A Nanobody Against the Transcription Elongation Factor SPT4

The target is the transcription elongation factor SPT4 from Enterocytozoonidae, in a sequence that may represent one domain of the protein.

Target sequence: MERANKSRNRACLNCAIILPSEKFKKEGCPNCPYLNLNKGRNTEAATSNIFSGQIYLLNPSKSWIAKWQRNKDCAPGFYAITVDGDLPDEFILAVEKQGMEYINRTHSFSL

Starting nanobody, the binder: EVQLVESGGGLVQPGGSLRLSCAASGYTGTFFLMGWYRQAPGKGREFVAAILSIGITFYADSVKGRFTISRDNSKNTVYLQMNSLRAEDTAVYYCAAGDGENADFEYWGQGTQVTVSS

The two are predicted to dock like this:
Amino acid sequence: MERANKSRNRACLNCAIILPSEKFKKEGCPNCPYLNLNKGRNTEAATSNIFSGQIYLLNPSKSWIAKWQRNKDCAPGFYAITVDGDLPDEFILAVEKQGMEYINRTHSFSL
Amino acid sequence: EVQLVESGGGLVQPGGSLRLSCAASGYTGTFFLMGWYRQAPGKGREFVAAILSIGITFYADSVKGRFTISRDNSKNTVYLQMNSLRAEDTAVYYCAAGDGENADFEYWGQGTQVTVSS
Repeated sequence: MERANKSRNRACLNCAIILPSEKFKKEGCPNCPYLNLNKGRNTEAATSNIFSGQIYLLNPSKSWIAKWQRNKDCAPGFYAITVDGDLPDEFILAVEKQGMEYINRTHSFSL
Repeated sequence: EVQLVESGGGLVQPGGSLRLSCAASGYTGTFFLMGWYRQAPGKGREFVAAILSIGITFYADSVKGRFTISRDNSKNTVYLQMNSLRAEDTAVYYCAAGDGENADFEYWGQGTQVTVSS
């Protein structure tokens, strides 16, 4: 396993994509560029290392699971079913300015 | 040819319990996604519960805490334990399943009637 990526993986608190911390810090979140995770200490603030239920979404737009998890418009990749943590207010505001709703992912979604 | 066959429906009093089963035949391998939908008279088909082959479960708000979905991967069989039944649970219950990566519900059963009435 290259560089213990699994032990350094984090999940985005907004979209639940699972990536190595280094990738968030270098490139930001591929689904949430407006959060600017690649700047300052934003990766630590807006991602979590406590997550569960890793699944791979090949075609999120066609996936029932992605619909449930509100990931249909997201990039293909690995996603957590739950992500433990609260997105700080400044990031929630950025999500809402995109016309989207932030939903905390600490617990399983309801329809 | 894939076929899903539901069983276990029936008439029950409010507060009672039923256990639905759905057995799949004609499918090689393990369905990634299995679940239950229901349709009451005059209403659209609504989601009830789903379970992944890796054991992760999903529930509609209206049934959470009362219904439990489970599965036996070796038999491609899904179950729905329904407790504390209410009149509004009256519906035809449909088994559904999907295969492949990022599966959607592609296969459907014929349905089994559940009636909750005093």

Every structure and every change in binding described here was computed, and none has been confirmed by measurement.

The first trial applied the mutation A103S to the starting nanobody, which served as the first reference. Residues are numbered by simple position along each chain. A103 sat in CDR3, the longest of the binder's three variable loops in reach of the target, and made only light contact with the target's S63 and W64. With A103S in place, contact with the target was predicted to strengthen by a large margin, and the variant became the new reference. S103 now formed a hydrogen bond with W64, backbone to backbone. Nearby, the binder's E101 gained several contacts: its side chain bonded to the backbone of Y56 and packed against that residue, while its own backbone bonded to S63. Since the new bond at position 103 did not involve the serine side chain, the benefit probably came from a small residue allowing the loop to settle closer, rather than from the added hydroxyl itself.

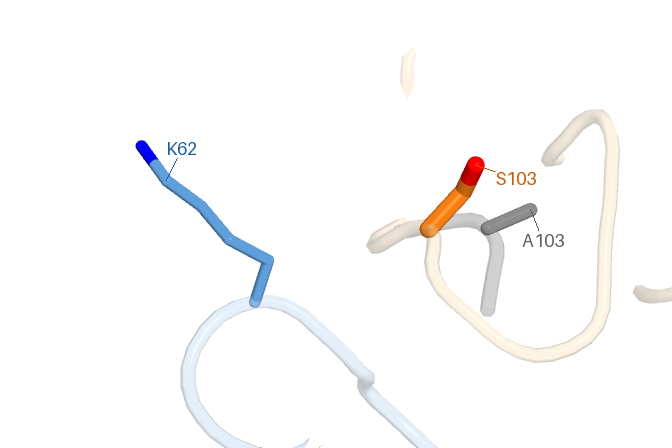
Close-up of A103S beside the target's K62, with the old side chain in gray, the new one in orange and the target's residue in blue. Dashes in these pictures mark polar contacts in a single prediction; only those that persist from model to model count as bonds in the text.

The second trial took the mutation F105W. F105, also in CDR3, packed its aromatic ring against the target's W64. The predicted verdict on F105W was reduced binding, and the reference stayed as it was. W105 still packed on W64, so the aromatic contact itself survived. What disappeared was next door: the binder's D104 lost both its backbone-to-backbone hydrogen bond with K62 and its packing on W64. The larger ring may have displaced this neighbor, at a cost its own contact did not repay.

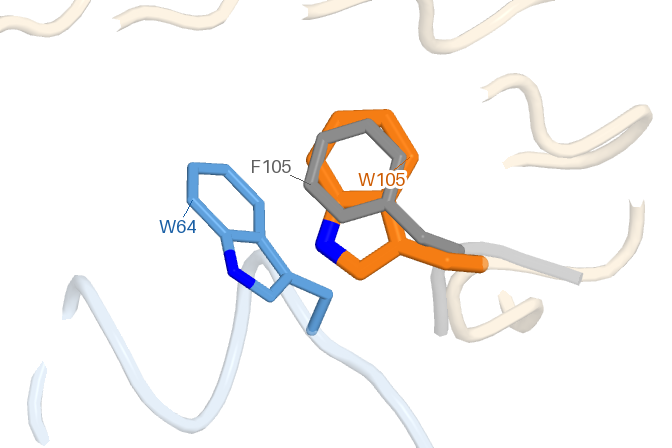
Close-up of F105W and the target's W64.

The third trial combined I56Q, E101V and N102T. I56, in CDR2, packed on the target's I81. E101 packed on I55 and Y56, bonded through its side chain to the backbone of Y56, and bonded through its backbone to S63. N102 lay along the target's loop, packing on L57, L58 and N59, with its side chain bonded to the backbone of Y56, L58 and N59. Set against the reference, the predicted outcome for the trio was a loss, and a large one. None of the three new residues could be placed reliably against the target. E101V removed a charged side chain that had been hydrogen bonding, which may have contributed, but the three mutations came together and their shares cannot be separated.

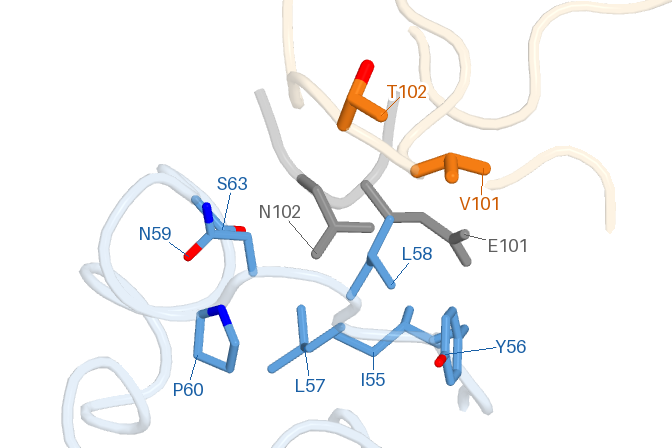
Close-up of E101V and N102T with the target's I55, Y56, L57, L58, N59, P60 and S63.

The fourth trial made a single change, I56S, at the CDR2 residue that packed on the target's I81. Binding under I56S was predicted to be severely impaired, and the reference was kept. The model gave no dependable position for S56. Serine is smaller and more polar than isoleucine, so lost hydrophobic contact with I81 is one possible cause, although a single such contact hardly accounts for so large a fall.

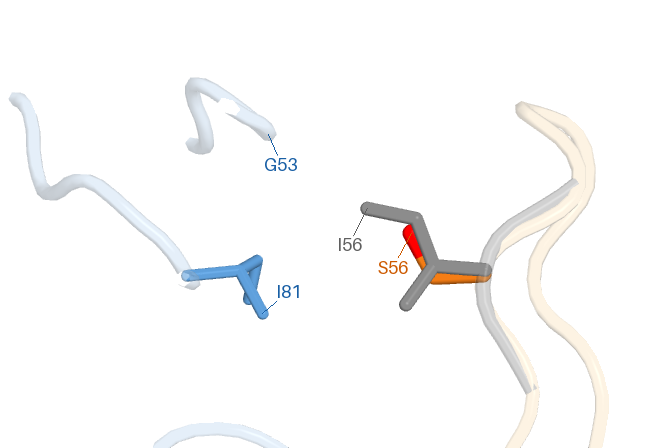
Close-up of I56S, laid onto the earlier design's pose, with the target's G53 and I81.

The fifth trial joined I56M, F58G and E101L. I56 and E101 had the contacts already described. F58, in CDR2, packed on the target's W64, I65 and W68, a cluster of hydrophobic side chains. The triple variant was predicted to leave the nanobody far less able to bind the target, so nothing was carried forward. All three replacements lacked a trustworthy placement. F58G stripped away an entire aromatic side chain, a plausible source of trouble, but the trial does not isolate it.

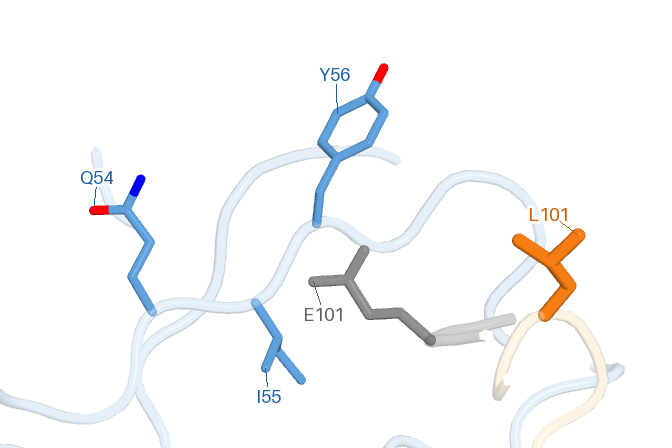
Close-up of E101L, laid onto the earlier design's pose, with the target's Q54, I55 and Y56.

The sixth trial brought together T30I, N102D and S103A. T30, in CDR1, had no steady contact with the target. N102 held the loop from Y56 to N59, and S103 made the backbone-to-backbone bond with W64. In the prediction, the binder bearing these mutations underperformed the reference by a wide margin, and it was set aside. No reliable contacts could be assigned to I30, D102 or A103. S103A undid the change adopted in the first trial, so a loss from that source would be consistent with the earlier result. The effects of T30I and N102D remained unresolved.

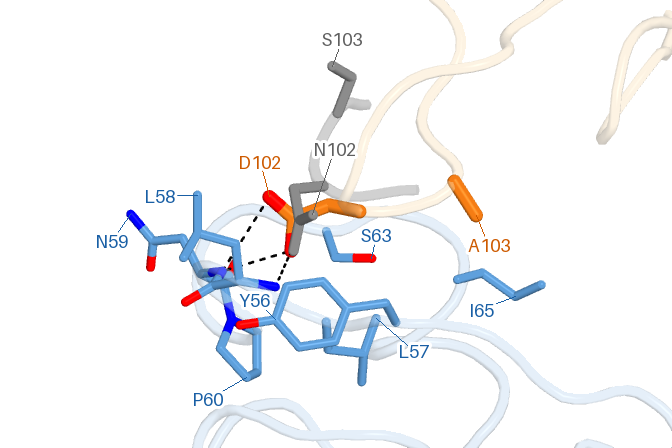
Close-up of N102D and S103A with the target's Y56, L57, L58, N59, P60, S63 and I65.

The seventh trial tested N102W alone. N102 combined packing on L57, L58 and N59 with side-chain hydrogen bonds to the target's backbone at Y56, L58 and N59. When N102W was applied, contact with the target was predicted to weaken greatly, and asparagine stayed in the reference. The tryptophan had no settled position at the interface. Its large, mostly nonpolar ring system probably could not replace a compact polar side chain that was both packing and hydrogen bonding.

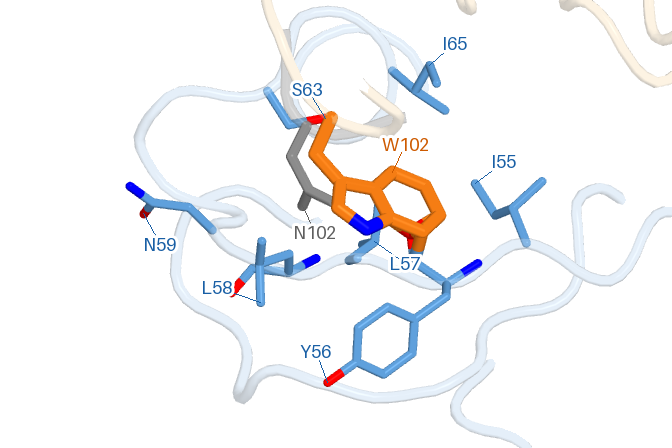
Close-up of N102W with the target's I55, Y56, L57, L58, N59, S63 and I65.

The eighth trial tested F58Q alone, at the CDR2 position that packed on the target's W64, I65 and W68. The predicted verdict on F58Q was sharply reduced binding, and phenylalanine was retained. The glutamine could not be positioned with confidence. A polar side chain without an aromatic ring is a poor substitute among two tryptophans and an isoleucine, which probably explains much of the loss.

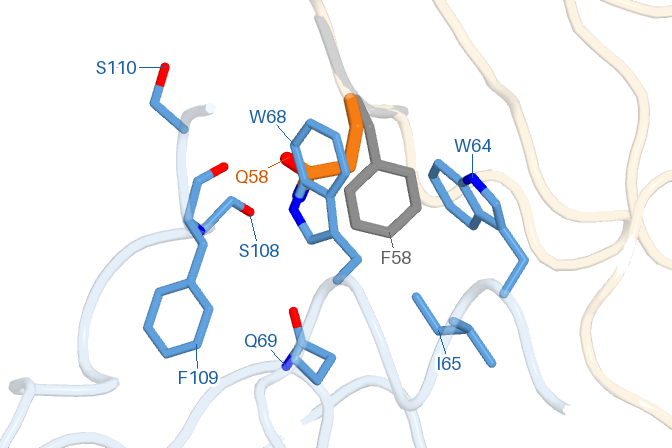
Close-up of F58Q, laid onto the earlier design's pose, with the target's W64, I65, W68, Q69, S108, F109 and S110.

The ninth trial combined I56S, F58Y and F105L. In the reference, I56 packed on I81, F58 on W64, I65 and W68, and F105 on W64. Compared with that reference, the predicted outcome was another heavy loss, and the three mutations were dropped. The modelled positions of S56, Y58 and L105 were all too uncertain to interpret. I56S had already fared badly alone in this background, so it may have contributed. The trial cannot say whether the hydroxyl added by F58Y or the aromatic ring removed by F105L did further harm.

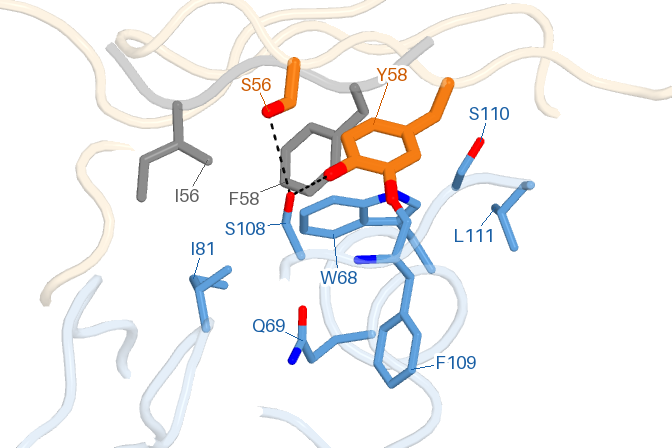
Close-up of I56S and F58Y with the target's W68, Q69, I81, S108, F109, S110 and L111.

The tenth trial returned to position 103 with S103L. S103 held its backbone-to-backbone bond with the target's W64. Binding under S103L was predicted to be greatly impaired, and serine remained. Here the new contacts were clear. L103 kept the bond to W64 and added packing on S63, yet E101 lost its bonds to Y56 and S63 and its packing on Y56. These were the very contacts that had appeared with A103S. The bulk of leucine probably disturbed the neighboring residue, and one extra contact was no compensation.

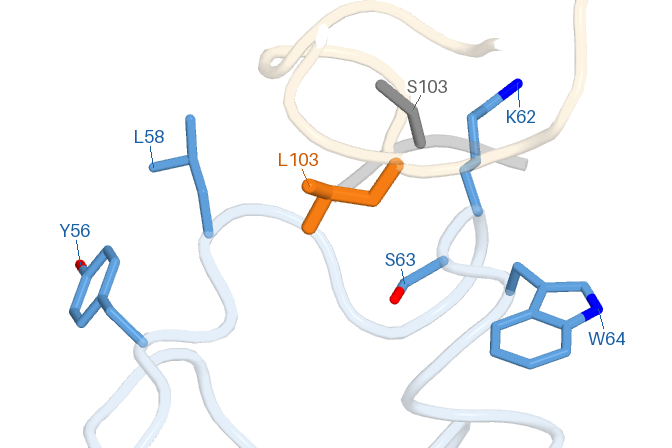
Close-up of S103L with the target's Y56, L58, K62, S63 and W64.

The eleventh trial changed three residues at once: F32P, L33I and L52D. F32, in CDR1, made slight contact with the target's I55 and I65. L33, also in CDR1, packed on W64, and L52, in CDR2, packed on I65. The triple variant was predicted to leave the nanobody much less able to bind the target, and the reference was unchanged. No replacement had a firm placement. L52D put a negative charge where a hydrophobic side chain had faced an isoleucine, an unfavorable exchange in principle, though the other two mutations may share the blame.

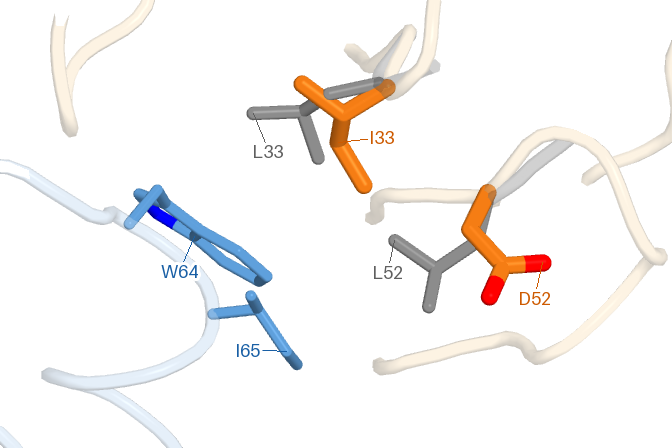
Close-up of L33I and L52D, laid onto the earlier design's pose, with the target's W64 and I65.

The twelfth trial made the single mutation A50N. A50, in CDR2, packed its small side chain on the target's W64. The binder bearing A50N was predicted to underperform the reference by a wide margin, and alanine was kept. The asparagine's position could not be trusted. It is both larger and more polar than alanine, and either property could make it unwelcome against the tryptophan.

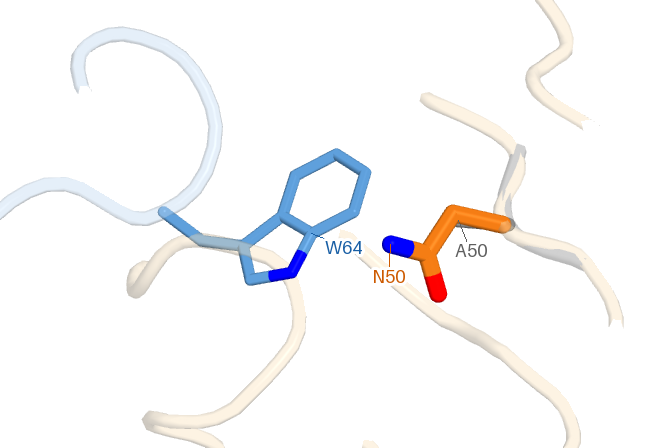
Close-up of A50N, laid onto the earlier design's pose, with the target's W64.

The thirteenth trial combined F58Y, Y59W and E101L. F58 packed on W64, I65 and W68, and E101 contacted I55, Y56 and S63. Y59, in CDR2, made only light contact with the target's W68, S110 and L111. With the three mutations applied, contact with the target was predicted to weaken severely, and none was adopted. Y58, W59 and L101 all lacked a reliable pose. E101L gave up the charged side chain that had bonded to the backbone of Y56, a possible factor, but the result belongs to the combination.

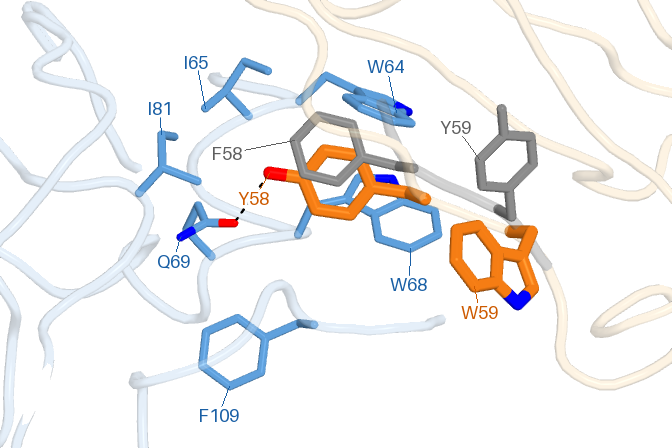
Close-up of F58Y and Y59W with the target's W64, I65, W68, Q69, I81 and F109.

The fourteenth trial joined F58L, N102S and S103A. These positions supplied, in turn, aromatic packing on W64, I65 and W68, the polar hold on the loop from Y56 to N59, and the backbone bond to W64. The predicted verdict was greatly reduced binding, and the reference stood. The new residues had no dependable contacts. S103A again reversed a favorable change, while F58L removed an aromatic ring; which mattered more cannot be told.

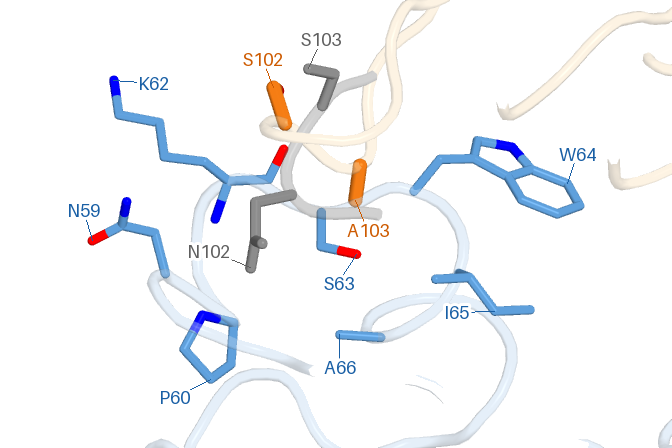
Close-up of N102S and S103A, laid onto the earlier design's pose, with the target's N59, P60, K62, S63, W64, I65 and A66.

The fifteenth trial combined three CDR3 mutations, E101P, N102D and F105W. E101 packed on I55 and Y56 and bonded to Y56 and S63, N102 held the loop from Y56 to N59, and F105 packed on W64. With the reference as the point of comparison, the predicted outcome was a plain gain, and all three mutations were carried forward. P101 kept only the backbone bond to S63. D102 still packed on L57, L58 and N59 and bonded to the backbone of L58 and N59, but no longer to Y56. W105 packed on W64, F58 added packing on I81, and D104 lost its packing on W64. With fewer contacts in CDR3 overall, the contact list does not explain the gain. One simple observation is that E101P removed a negative charge while N102D added one, leaving the loop's total charge unchanged. No single mutation can be given the credit.

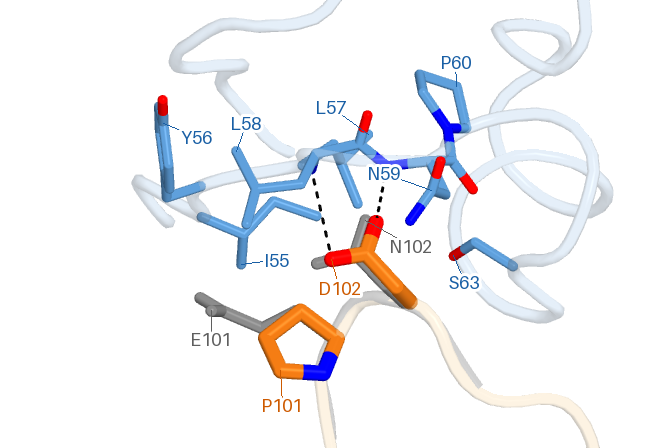
Close-up of E101P and N102D with the target's I55, Y56, L57, L58, N59, P60 and S63.

The sixteenth trial applied I56S again, now to the altered reference, in which I56 packed on the target's G53 and I81. Binding under I56S was predicted to be plainly improved this time, and the mutation was adopted. S56 retained packing on I81. Around it, L52 now packed on I65 and I81, and I54 packed on G53, while D104 lost its backbone bond with K62. The smaller serine may have made room for these two hydrophobic neighbors. The same mutation had done badly before the CDR3 changes, so its value appears to depend on the rest of the binder, in a way the contacts do not fully explain.

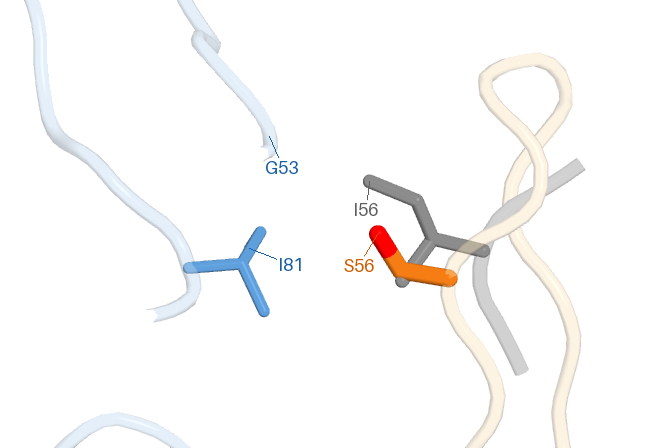
Close-up of I56S with the target's G53 and I81.

The seventeenth trial made the single mutation P101Y. P101 touched the target only through its backbone bond to S63. The variant was predicted to leave the nanobody less able to bind the target, and proline was kept. Y101 preserved that bond and also packed on I55 and Y56, so the loss came despite added contact. The contacts do not reveal the cause; the larger side chain may carry a cost elsewhere in the loop.

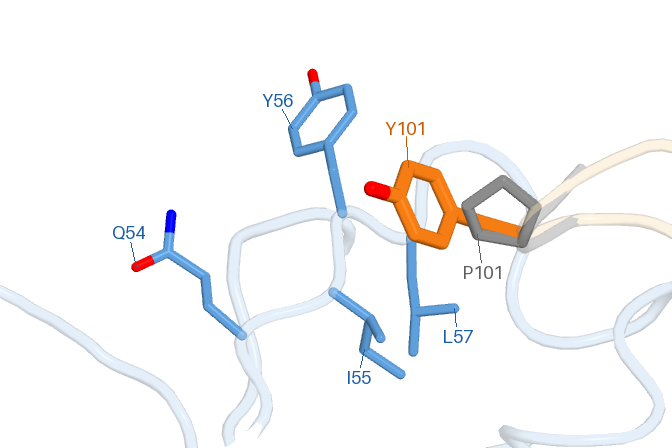
Close-up of P101Y with the target's Q54, I55, Y56 and L57.

The best design overall was therefore the reference from the sixteenth trial, which carried I56S, E101P, N102D, A103S and F105W and was predicted to bind far better than the starting nanobody.

Final nanobody: EVQLVESGGGLVQPGGSLRLSCAASGYTGTFFLMGWYRQAPGKGREFVAAILSIGSTFYADSVKGRFTISRDNSKNTVYLQMNSLRAEDTAVYYCAAGDGPDSDWEYWGQGTQVTVSS

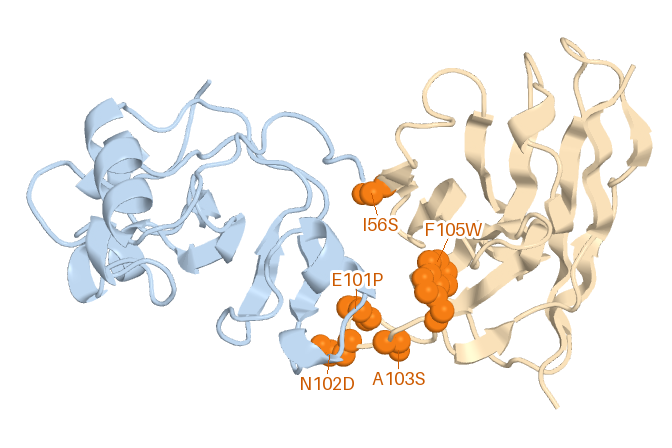
The whole final complex, with the target in pale blue, the binder in pale orange and the side chains that differ from the start shown as orange spheres.

Taken together, the predictions favor a binder that surrounds the target's W64 with hydrophobic and aromatic side chains. L33, F47, A50, F58 and W105 all packed there in the final design. Position 58 appears to need phenylalanine: glutamine failed alone, and glycine, tyrosine and leucine appeared only in combinations that failed. Position 50 favors a small, nonpolar residue, since asparagine was strongly disfavored. At position 105 an aromatic ring suits W64, but tryptophan helped only as part of a combination and was unfavorable alone in the earlier background.

Position 103 calls for serine, with alanine and leucine both predicted to be worse. Position 102 needs a compact polar side chain able to hydrogen bond to the backbone of the target's L58 and N59. Asparagine and aspartate each served in a reference, though aspartate also appeared in a failed combination, and tryptophan was a poor choice. At position 101, proline was preferred to tyrosine in the later background, which warns against judging a residue by its number of contacts. Toward I65, I81 and G53, the predictions favor hydrophobic residues at 52 and 54 beside a small serine at 56, but only once the CDR3 changes are present. At the edge of the site, the binder's D61 and K64 both hydrogen bonded to the target's S110; neither was varied, so leaving them alone is the cautious course. What the predictions advise against is bulk at 103, polar groups facing W64 from positions 50 and 58, and the assumption that a mutation rejected in one background will fail in every other.